Side-chain substitutions in a minibinder against an HXXEE domain-containing protein

The target is an HXXEE domain-containing protein from Actinomycetes.

Target sequence: MKVRGPALLFAAWAIHDIEEALTFPAACNDMADRTGIEYLRISQRQSWIAIGIMGVIVGAACWRGQRTGGQSRLYRATLAGLEAHVYTHLAASIARRGYTPGAVTAVPAMLPGAIAARKELQRSNTPLRTQDFIRGTCLLIPSAIMSHALATLGKRSALRLSDSVHS

Starting binder sequence: SPLAFFASLYFLWLKPVGVSFADMEEKARRAREGAPPEERRRLEDDITDSLLFILVGFLFFSVMYLFFKKYFPELFRQ

Structure prediction before any mutation:
């Protein structure tokens, strides 16, 4: 297989989501402070766990893209979804007139990586279709929710350890 | 309830992403009937991607089940 898109997409995602992981807890903690809803708080550890889980999913999709020459439905859905979600970062930043988690790398890293991968498919006469974007939305949103839910389940274990130390 | 779990998996996940067991079965049948090597590979790749979508969906609903059972146990009272 001679496609480069899967590797570029994964690298771009990793750069972008590392920024997101580093900045997401502060945004959640600020929202918890402003609303009084303590459920919104997350730790830096929870963010890294969630990104790791997402990395398995995105990595599996990119692996499928590599093995199928970019034709895997899972890869194409992930590619379409990742490109599309950049625009949600931009819209959120414009709406807030300020920084949102992941906004700095969304344009210079995530978007170029996604566009390069998409153009590779166009050059091979297998462009992304509307169905890929639908599947991408259906894949990425639940995957992000699952990743954070699983990270939250891990938080309960850390909390119990803290209780046992408190004497 | 197992019925609610599998109904959720089908209607909320498999149907919107376009995964069909009938389509997967047809692709498997075509591959068994001596399809040319290139066609067989494509059919197997398509089946693999469908299985991965099912796996992700199954994991999602399983994690959500465990999450709600742990944090909202009142929803599971009999």
């Amino acid at each position: 297989m001679k496609v480069r898109g899967p590797a570029l997409l994964f690298a771009a995602w990793a750069i972008h989501d590392i920024e997101e992981a580093l900045t997401f807890p502060a945004a959640c903690n600020d929202m918890a402070d402003r609303t009084g809803i303590e459920y919104l708080r997350i730790s830096q550890r929870q963010s890294w766990i969630a990104i790791g889980i997402m990395g398995v999913i995105v990595g599996a999709a990119c692996w499928r893209g590599q093995r199928t020459g970019g034709q895997s439905r899972l890869y194409r859905a992930t590619l379409a979804g990742l490109e599309a979600h950049v625009y949600t970062h931009l819209a959120a930043s414009i709406a807030r007139r300020g920084y949102t988690p992941g906004a700095v790398t969304a344009v210079p890293a995530m978007l170029p990586g996604a566009i390069a991968a998409r153009k590779e498919l166009q050059r091979s006469n297998t462009p992304l279709r509307t169905q890929d974007f639908i599947r991408g939305t259906c894949l990425l949103i639940p995957s992000a929710i699952m990743s954070h839910a699983l990270a939250t389940l891990g938080k309960r274990s850390a909390l119990r350890l803290s209780d046992s130390v408190h004497s | 309830s197992p019925l609610a779990f599998f109904a959720s998996l089908y209607f909320l996940w498999l149907k919107p992403v376009g995964v069909s067991f009938a389509d997967m079965e047809e692709k498997a049948r075509r591959a068994r009937e001596g399809a040319p090597p290139e066609e067989r590979r494509r059919l197997e790749d398509d089946i693999t991607d469908s299985l991965l979508f099912i796996l992700v969906g199954f994991l999602f609903f399983s994690v959500m089940y465990l999450f709600f059972k742990k944090y909202f146990p009142e929803l599971f009272r009999q």

All structures, and all gains, losses and ties described here, are computed estimates rather than measurements.

The first step, V63T + K70R + R77D, is computed to be neutral. In the binder's third helix, Thr63 lies against the target's Met146, Ala149 and Leu150 as valine did, presumably because the two have similar shapes. Binder Arg70 keeps lysine's contact with target Leu153 but comes near the like-charged Arg160. Loop position 77 makes no lasting contact either way. The starting design remains the template, the best design so far, on which each step builds.

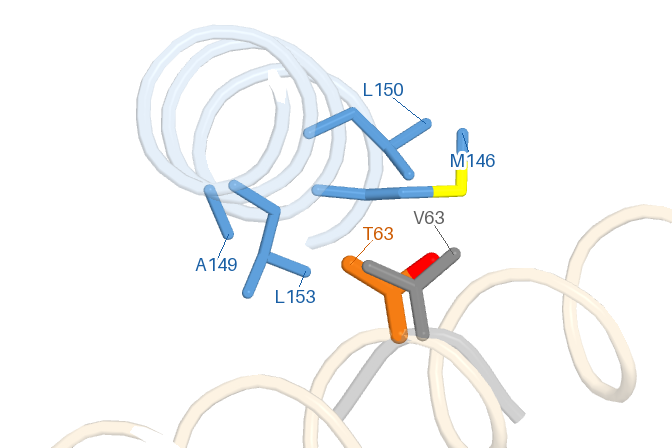
V63T beside target Met146, Ala149, Leu150 and Leu153, with the old side chain gray, the new one orange and target residues blue. Only one of the repeated predictions is pictured each time, with dashes for its possible hydrogen bonds; the text counts only contacts that most of the models share.

K27E + F60L + Y71Q is far superior by the score and becomes the template. In the binder's second helix, Glu27 removes a positive charge near target Arg73, plausibly relieving repulsion. In the third, Leu60 touches target Ser143 in place of Pro142, Ile145 and Met146, and Gln71 gives up tyrosine's packing and hydrogen bond with target Thr152. Elsewhere, binder Trp13 gains a hydrogen bond to the backbone of target Cys138, Pro16 meets that same residue, and Gly18 bonds to target Arg73. No single substitution can be credited.

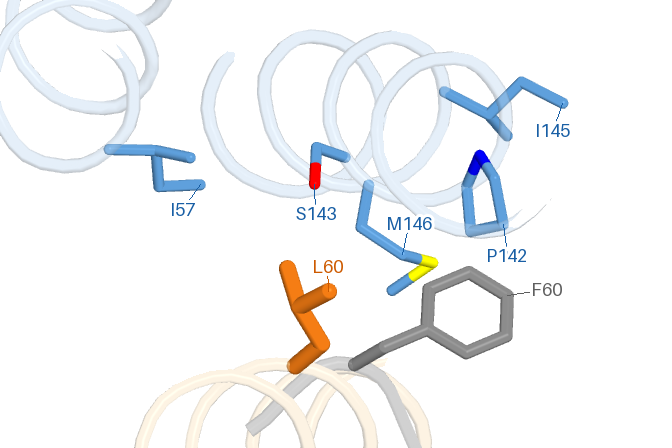
F60L with target Pro142, Ser143, Ile145 and Met146.

The next step, F53R + Q71W, is computed to be strongly unfavorable and is discarded. The variant cannot be placed reliably on the target. In the template, binder Phe53 rests against target Arg73, Leu74 and Leu139, while Gln71 has no stable partner. Arginine at 53 would bring a positive charge to two leucines and another arginine, which makes it the likelier cause.

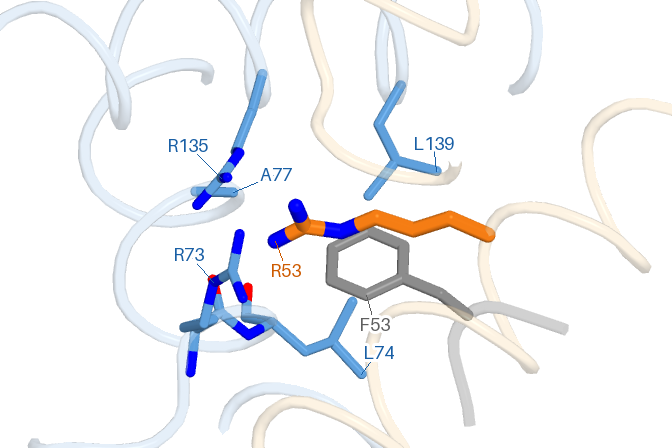
F53R with target Arg73, Leu74, Arg135 and Leu139.

By the score, L60K + M64E is much inferior to the template, which is kept. Binder Leu60 and Met64, one helical turn apart, had contacted target Ser143 and Met146, and with both charged no dependable complex emerges. The cost of pulling charges out of water onto a largely nonpolar surface is a reasonable explanation.

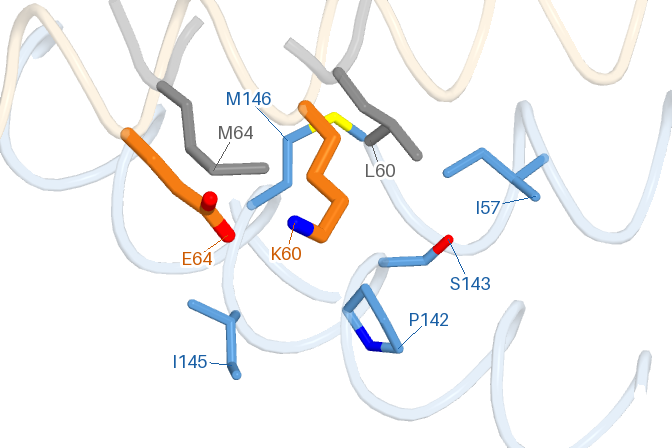
L60K + M64E with target Pro142, Ser143, Ile145 and Met146.

V56L + Q71R makes no appreciable computed difference and is not carried forward. Binder Val56 only grazes target Ile57 and Leu139, whereas the longer leucine settles against Leu74. Arg71, like glutamine, finds no steady partner. Position 56 apparently accepts either aliphatic side chain.

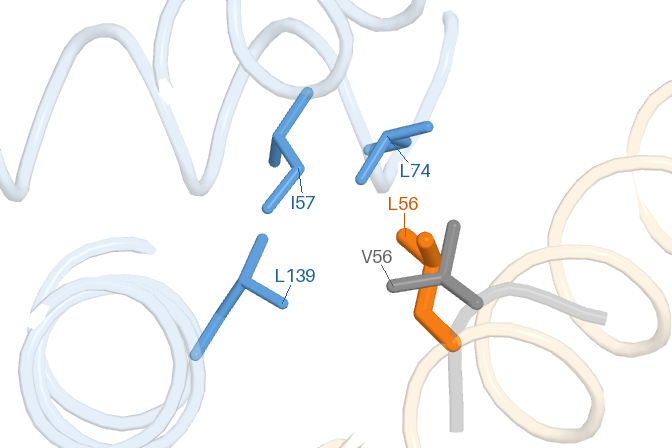
V56L with target Ile57, Leu74 and Leu139.

The combination R41Y + D49S + M64Q is computed to be highly unfavorable, leaving the template as it is. Its position on the target is uncertain. Binder Arg41 had no regular contact, but Asp49 formed a salt bridge with target Arg64 and hydrogen bonds to Ser72 and the backbone of Arg73. Serine, shorter and uncharged, probably cannot maintain that network. The loss of binder Met64, which lay against target Met146, may also contribute.

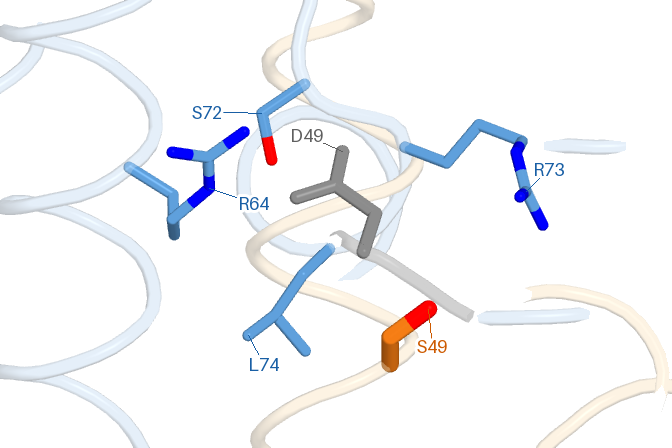
D49S, with the variant overlaid on the earlier design's pose, beside target Arg64, Ser72, Arg73 and Leu74.

With S50D + L60E, the design is far inferior by the score and is dropped. No reliable binding arrangement is predicted. Binder Ser50 had hydrogen-bonded to target Arg73, a partner that should suit aspartate. Suspicion therefore falls on Glu60, which replaces the leucine at target Ser143 with a carboxylate in mostly nonpolar surroundings.

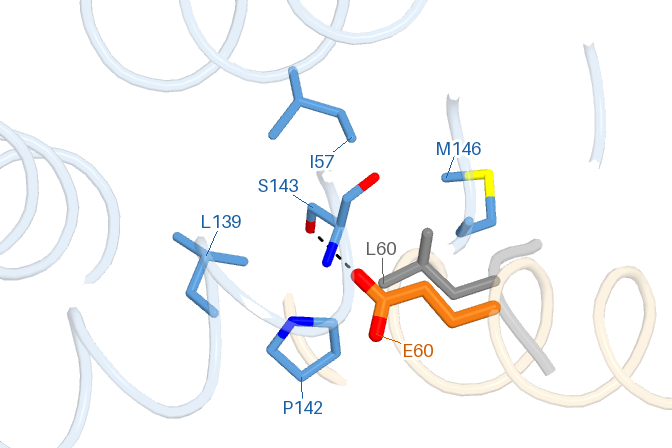
L60E with target Leu139, Pro142, Ser143 and Met146.

L60D + Q71M is computed to be very unfavorable and is not adopted. Binder Asp60 hydrogen-bonds to the side chain and backbone of target Ser143 and touches Met146, while Met71 reaches target Tyr39 and Arg156. Binder Pro16 and Gly18 lose their contacts, though other packing appears. The new bonds may not repay the cost of stripping water from a carboxylate: added contacts need not mean stronger predicted binding.

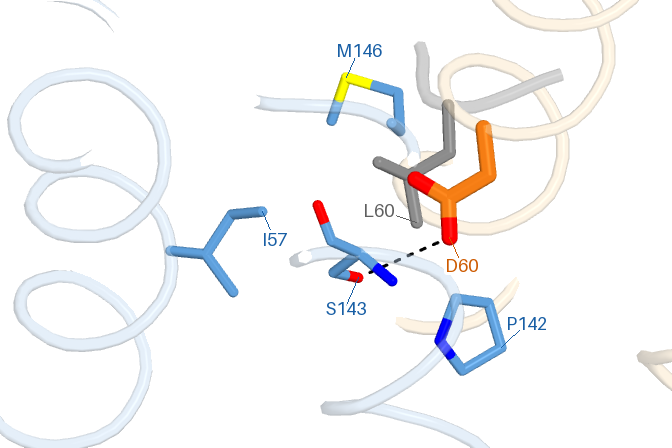
L60D with target Pro142, Ser143 and Met146.

The step L60A + M64F proves much inferior by the score, so the template stands. This variant also lacks a trustworthy placement. Neither substitution adds charge, but alanine probably leaves a gap where binder Leu60 met target Ser143, and a rigid ring may fit poorly where the flexible Met64 met target Met146. Size and shape seem to matter here along with hydrophobicity.

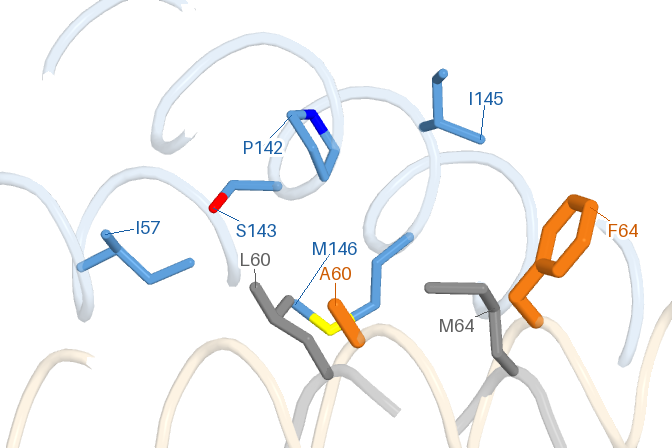
L60A + M64F with target Pro142, Ser143, Ile145 and Met146.

P16L + L60F is computed to be favorable and supplies the new template. In the binder's first helix, Leu16 touches target Cys138 as proline did, and may suit the helical backbone better. The restored Phe60 again spans target Pro142, Ile145 and Met146, and binder Met64 regains Ile145, although binder Val17, Gly18 and Lys70 each lose a contact. A broad ring plausibly covers this nonpolar patch better than leucine, but the gain belongs to the pair.

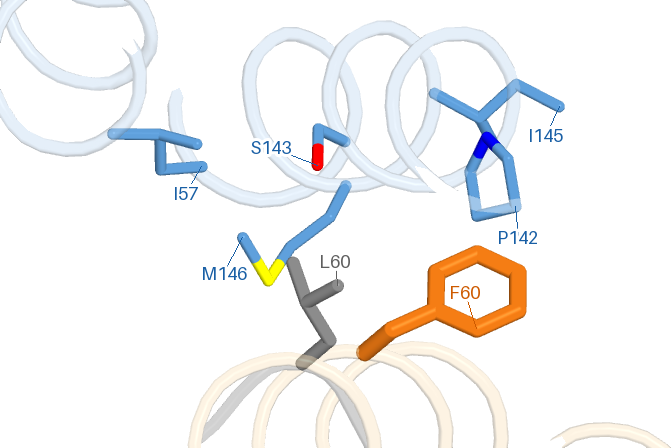
L60F with target Pro142, Ser143, Ile145 and Met146.

S50D + Q71Y leaves the score about level and is not retained. Binder Asp50 turns serine's hydrogen bond with target Arg73 into a salt bridge. Position 71, whose glutamine touches target Tyr39 in this template, moves to Thr152 as tyrosine. The tolerance of Asp50 supports the inference that Glu60 was the liability in S50D + L60E, though the template differs.

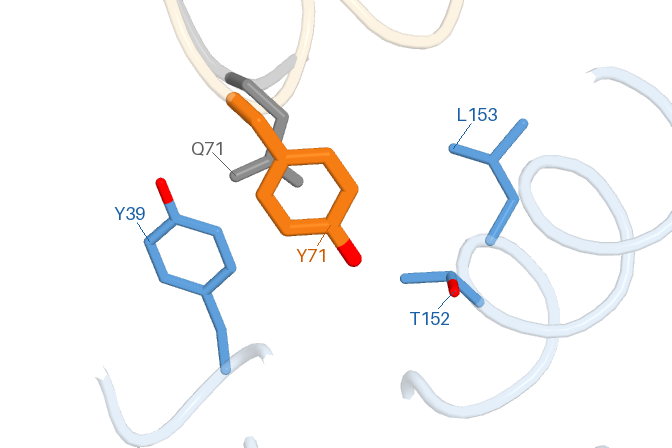
Q71Y with target Tyr39, Thr152 and Leu153.

The computed effect of E27K + K70R is neutral, and the template is unchanged. Binder position 27 has no persistent contact with either charge, which cautions against crediting the earlier large gain to Glu27 alone. Binder Lys70 only brushes target Leu153, whereas arginine lies against Leu153 and Arg156. Repulsion from target Arg156 and Arg160 may offset that packing.

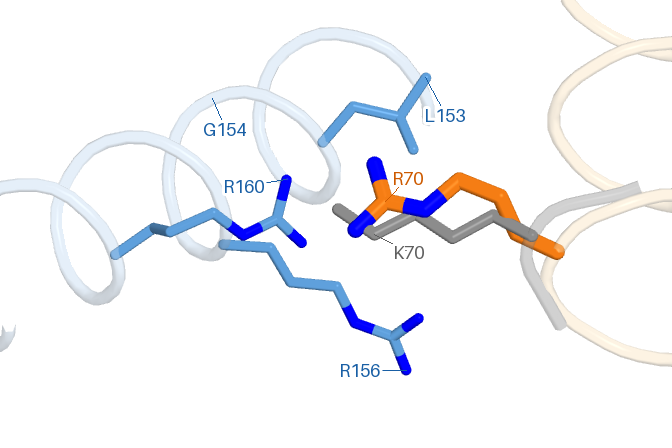
K70R with target Leu153, Arg156 and Arg160.

D45Q + V63E + F67L is inferior by the score and is set aside. Binder Gln45 keeps the backbone hydrogen bond to target Arg64 and the contact with Thr68, but loses the salt bridge to Arg64. Glu63 retains target Met146 but not Leu150, and Leu67 touches target Leu153 as phenylalanine did. Binder Phe60 and Met64 both lose target Ile145. The missing ion pair and the charge on a nonpolar surface are both plausible causes.

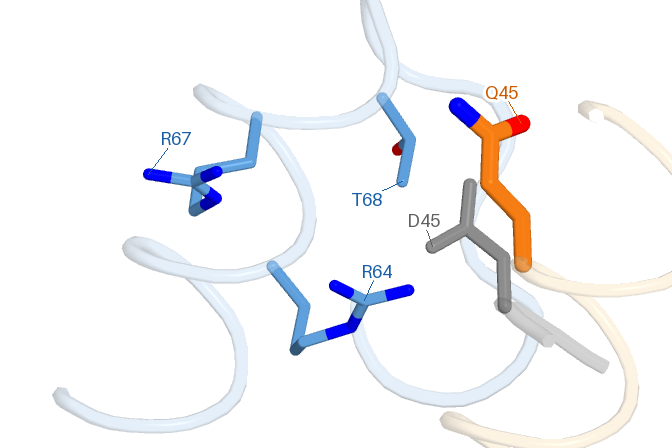
D45Q with target Arg64, Arg67 and Thr68.

For S50E + L52Y + V63I the computed outcome is a tie, and the template is kept. Binder Glu50 forms salt bridges with target Arg73 and Arg135, and Glu27 also pairs with Arg73, while Asp46 loses its backbone hydrogen bond to that residue. Tyr52 preserves the packing on target Arg64 and Leu74, and Ile63 that on Met146 and Leu150. The added ion pairs bring no evident benefit, perhaps because water competes for them.

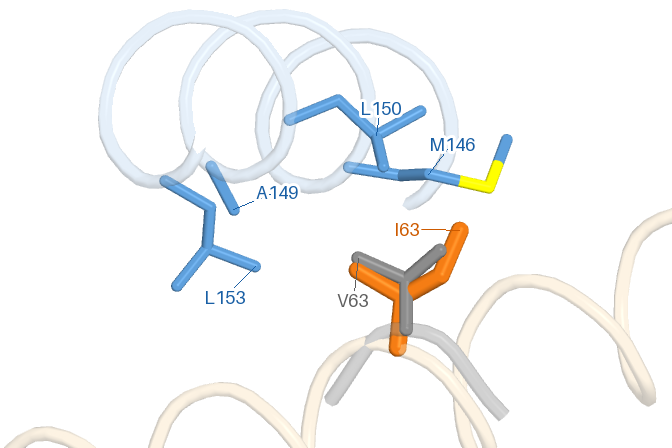
V63I with target Met146, Ala149, Leu150 and Leu153.

W13F + Q71Y is computed to be essentially neutral and is not taken up. Binder Phe13 still lies against target Cys138 but, lacking the indole NH, cannot hydrogen-bond to its backbone. Tyr71 again exchanges target Tyr39 for Thr152, and binder Val63, Phe67 and Lys70 gain packing nearby. Either the lost bond matters little or these gains compensate.

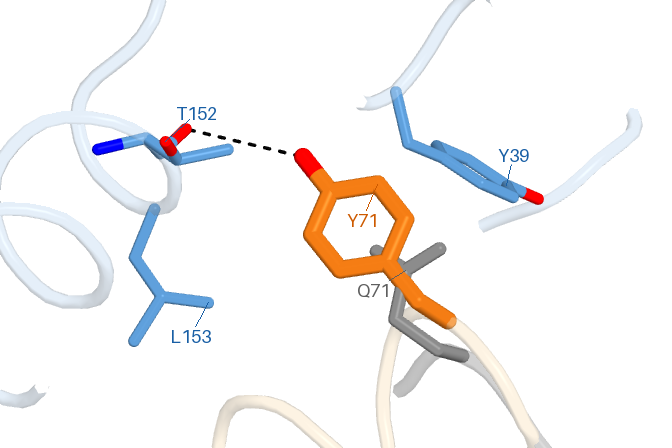
Q71Y with target Tyr39, Thr152 and Leu153.

The best design overall is the template produced by P16L + L60F. It differs from the start by P16L + K27E + Y71Q, is far superior to it by the score, and has a confidently predicted interface.

Final binder sequence: SPLAFFASLYFLWLKLVGVSFADMEEEARRAREGAPPEERRRLEDDITDSLLFILVGFLFFSVMYLFFKKQFPELFRQ

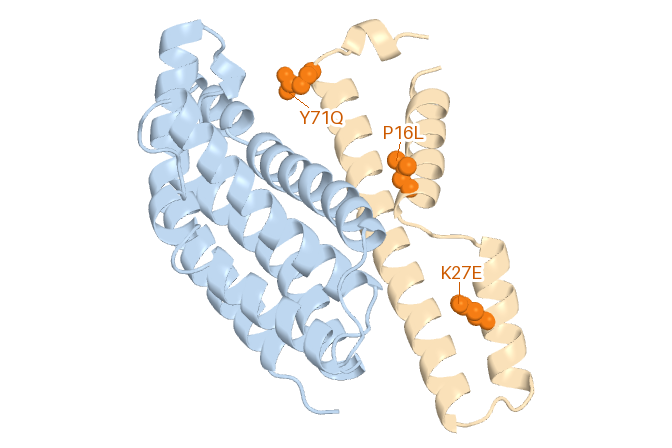
The final complex, with the target pale blue, the binder pale orange and side chains that differ from the start as orange spheres.

For this target, the predictions favor a binder helix that presents acidic residues and then a nonpolar face. Binder Asp45 and Asp49 pair with target Arg64, and Asp49 also bonds to Ser72 and Arg73. Position 50 accepts serine or an acid opposite Arg73. Further along, binder Phe53 covers target Arg73, Leu74 and Leu139, flanked by hydrophobic residues at 52 and 56. Position 60 calls for a large nonpolar side chain, with phenylalanine over target Pro142, Ile145 and Met146 in the best design and Met64 beside it. Position 63 takes valine, isoleucine or threonine against target Met146 and Leu150. From the first helix, an aromatic residue at 13 and leucine at 16 meet target Cys138, while binder positions 27, 70 and 71 appear permissive.

The predictions argue against charge at binder positions 53, 60 and 63, shrinking residue 60 to alanine, replacing Met64, and removing the carboxylates at 45 or 49. Each of these was tried only alongside other substitutions, so their individual costs remain inferences.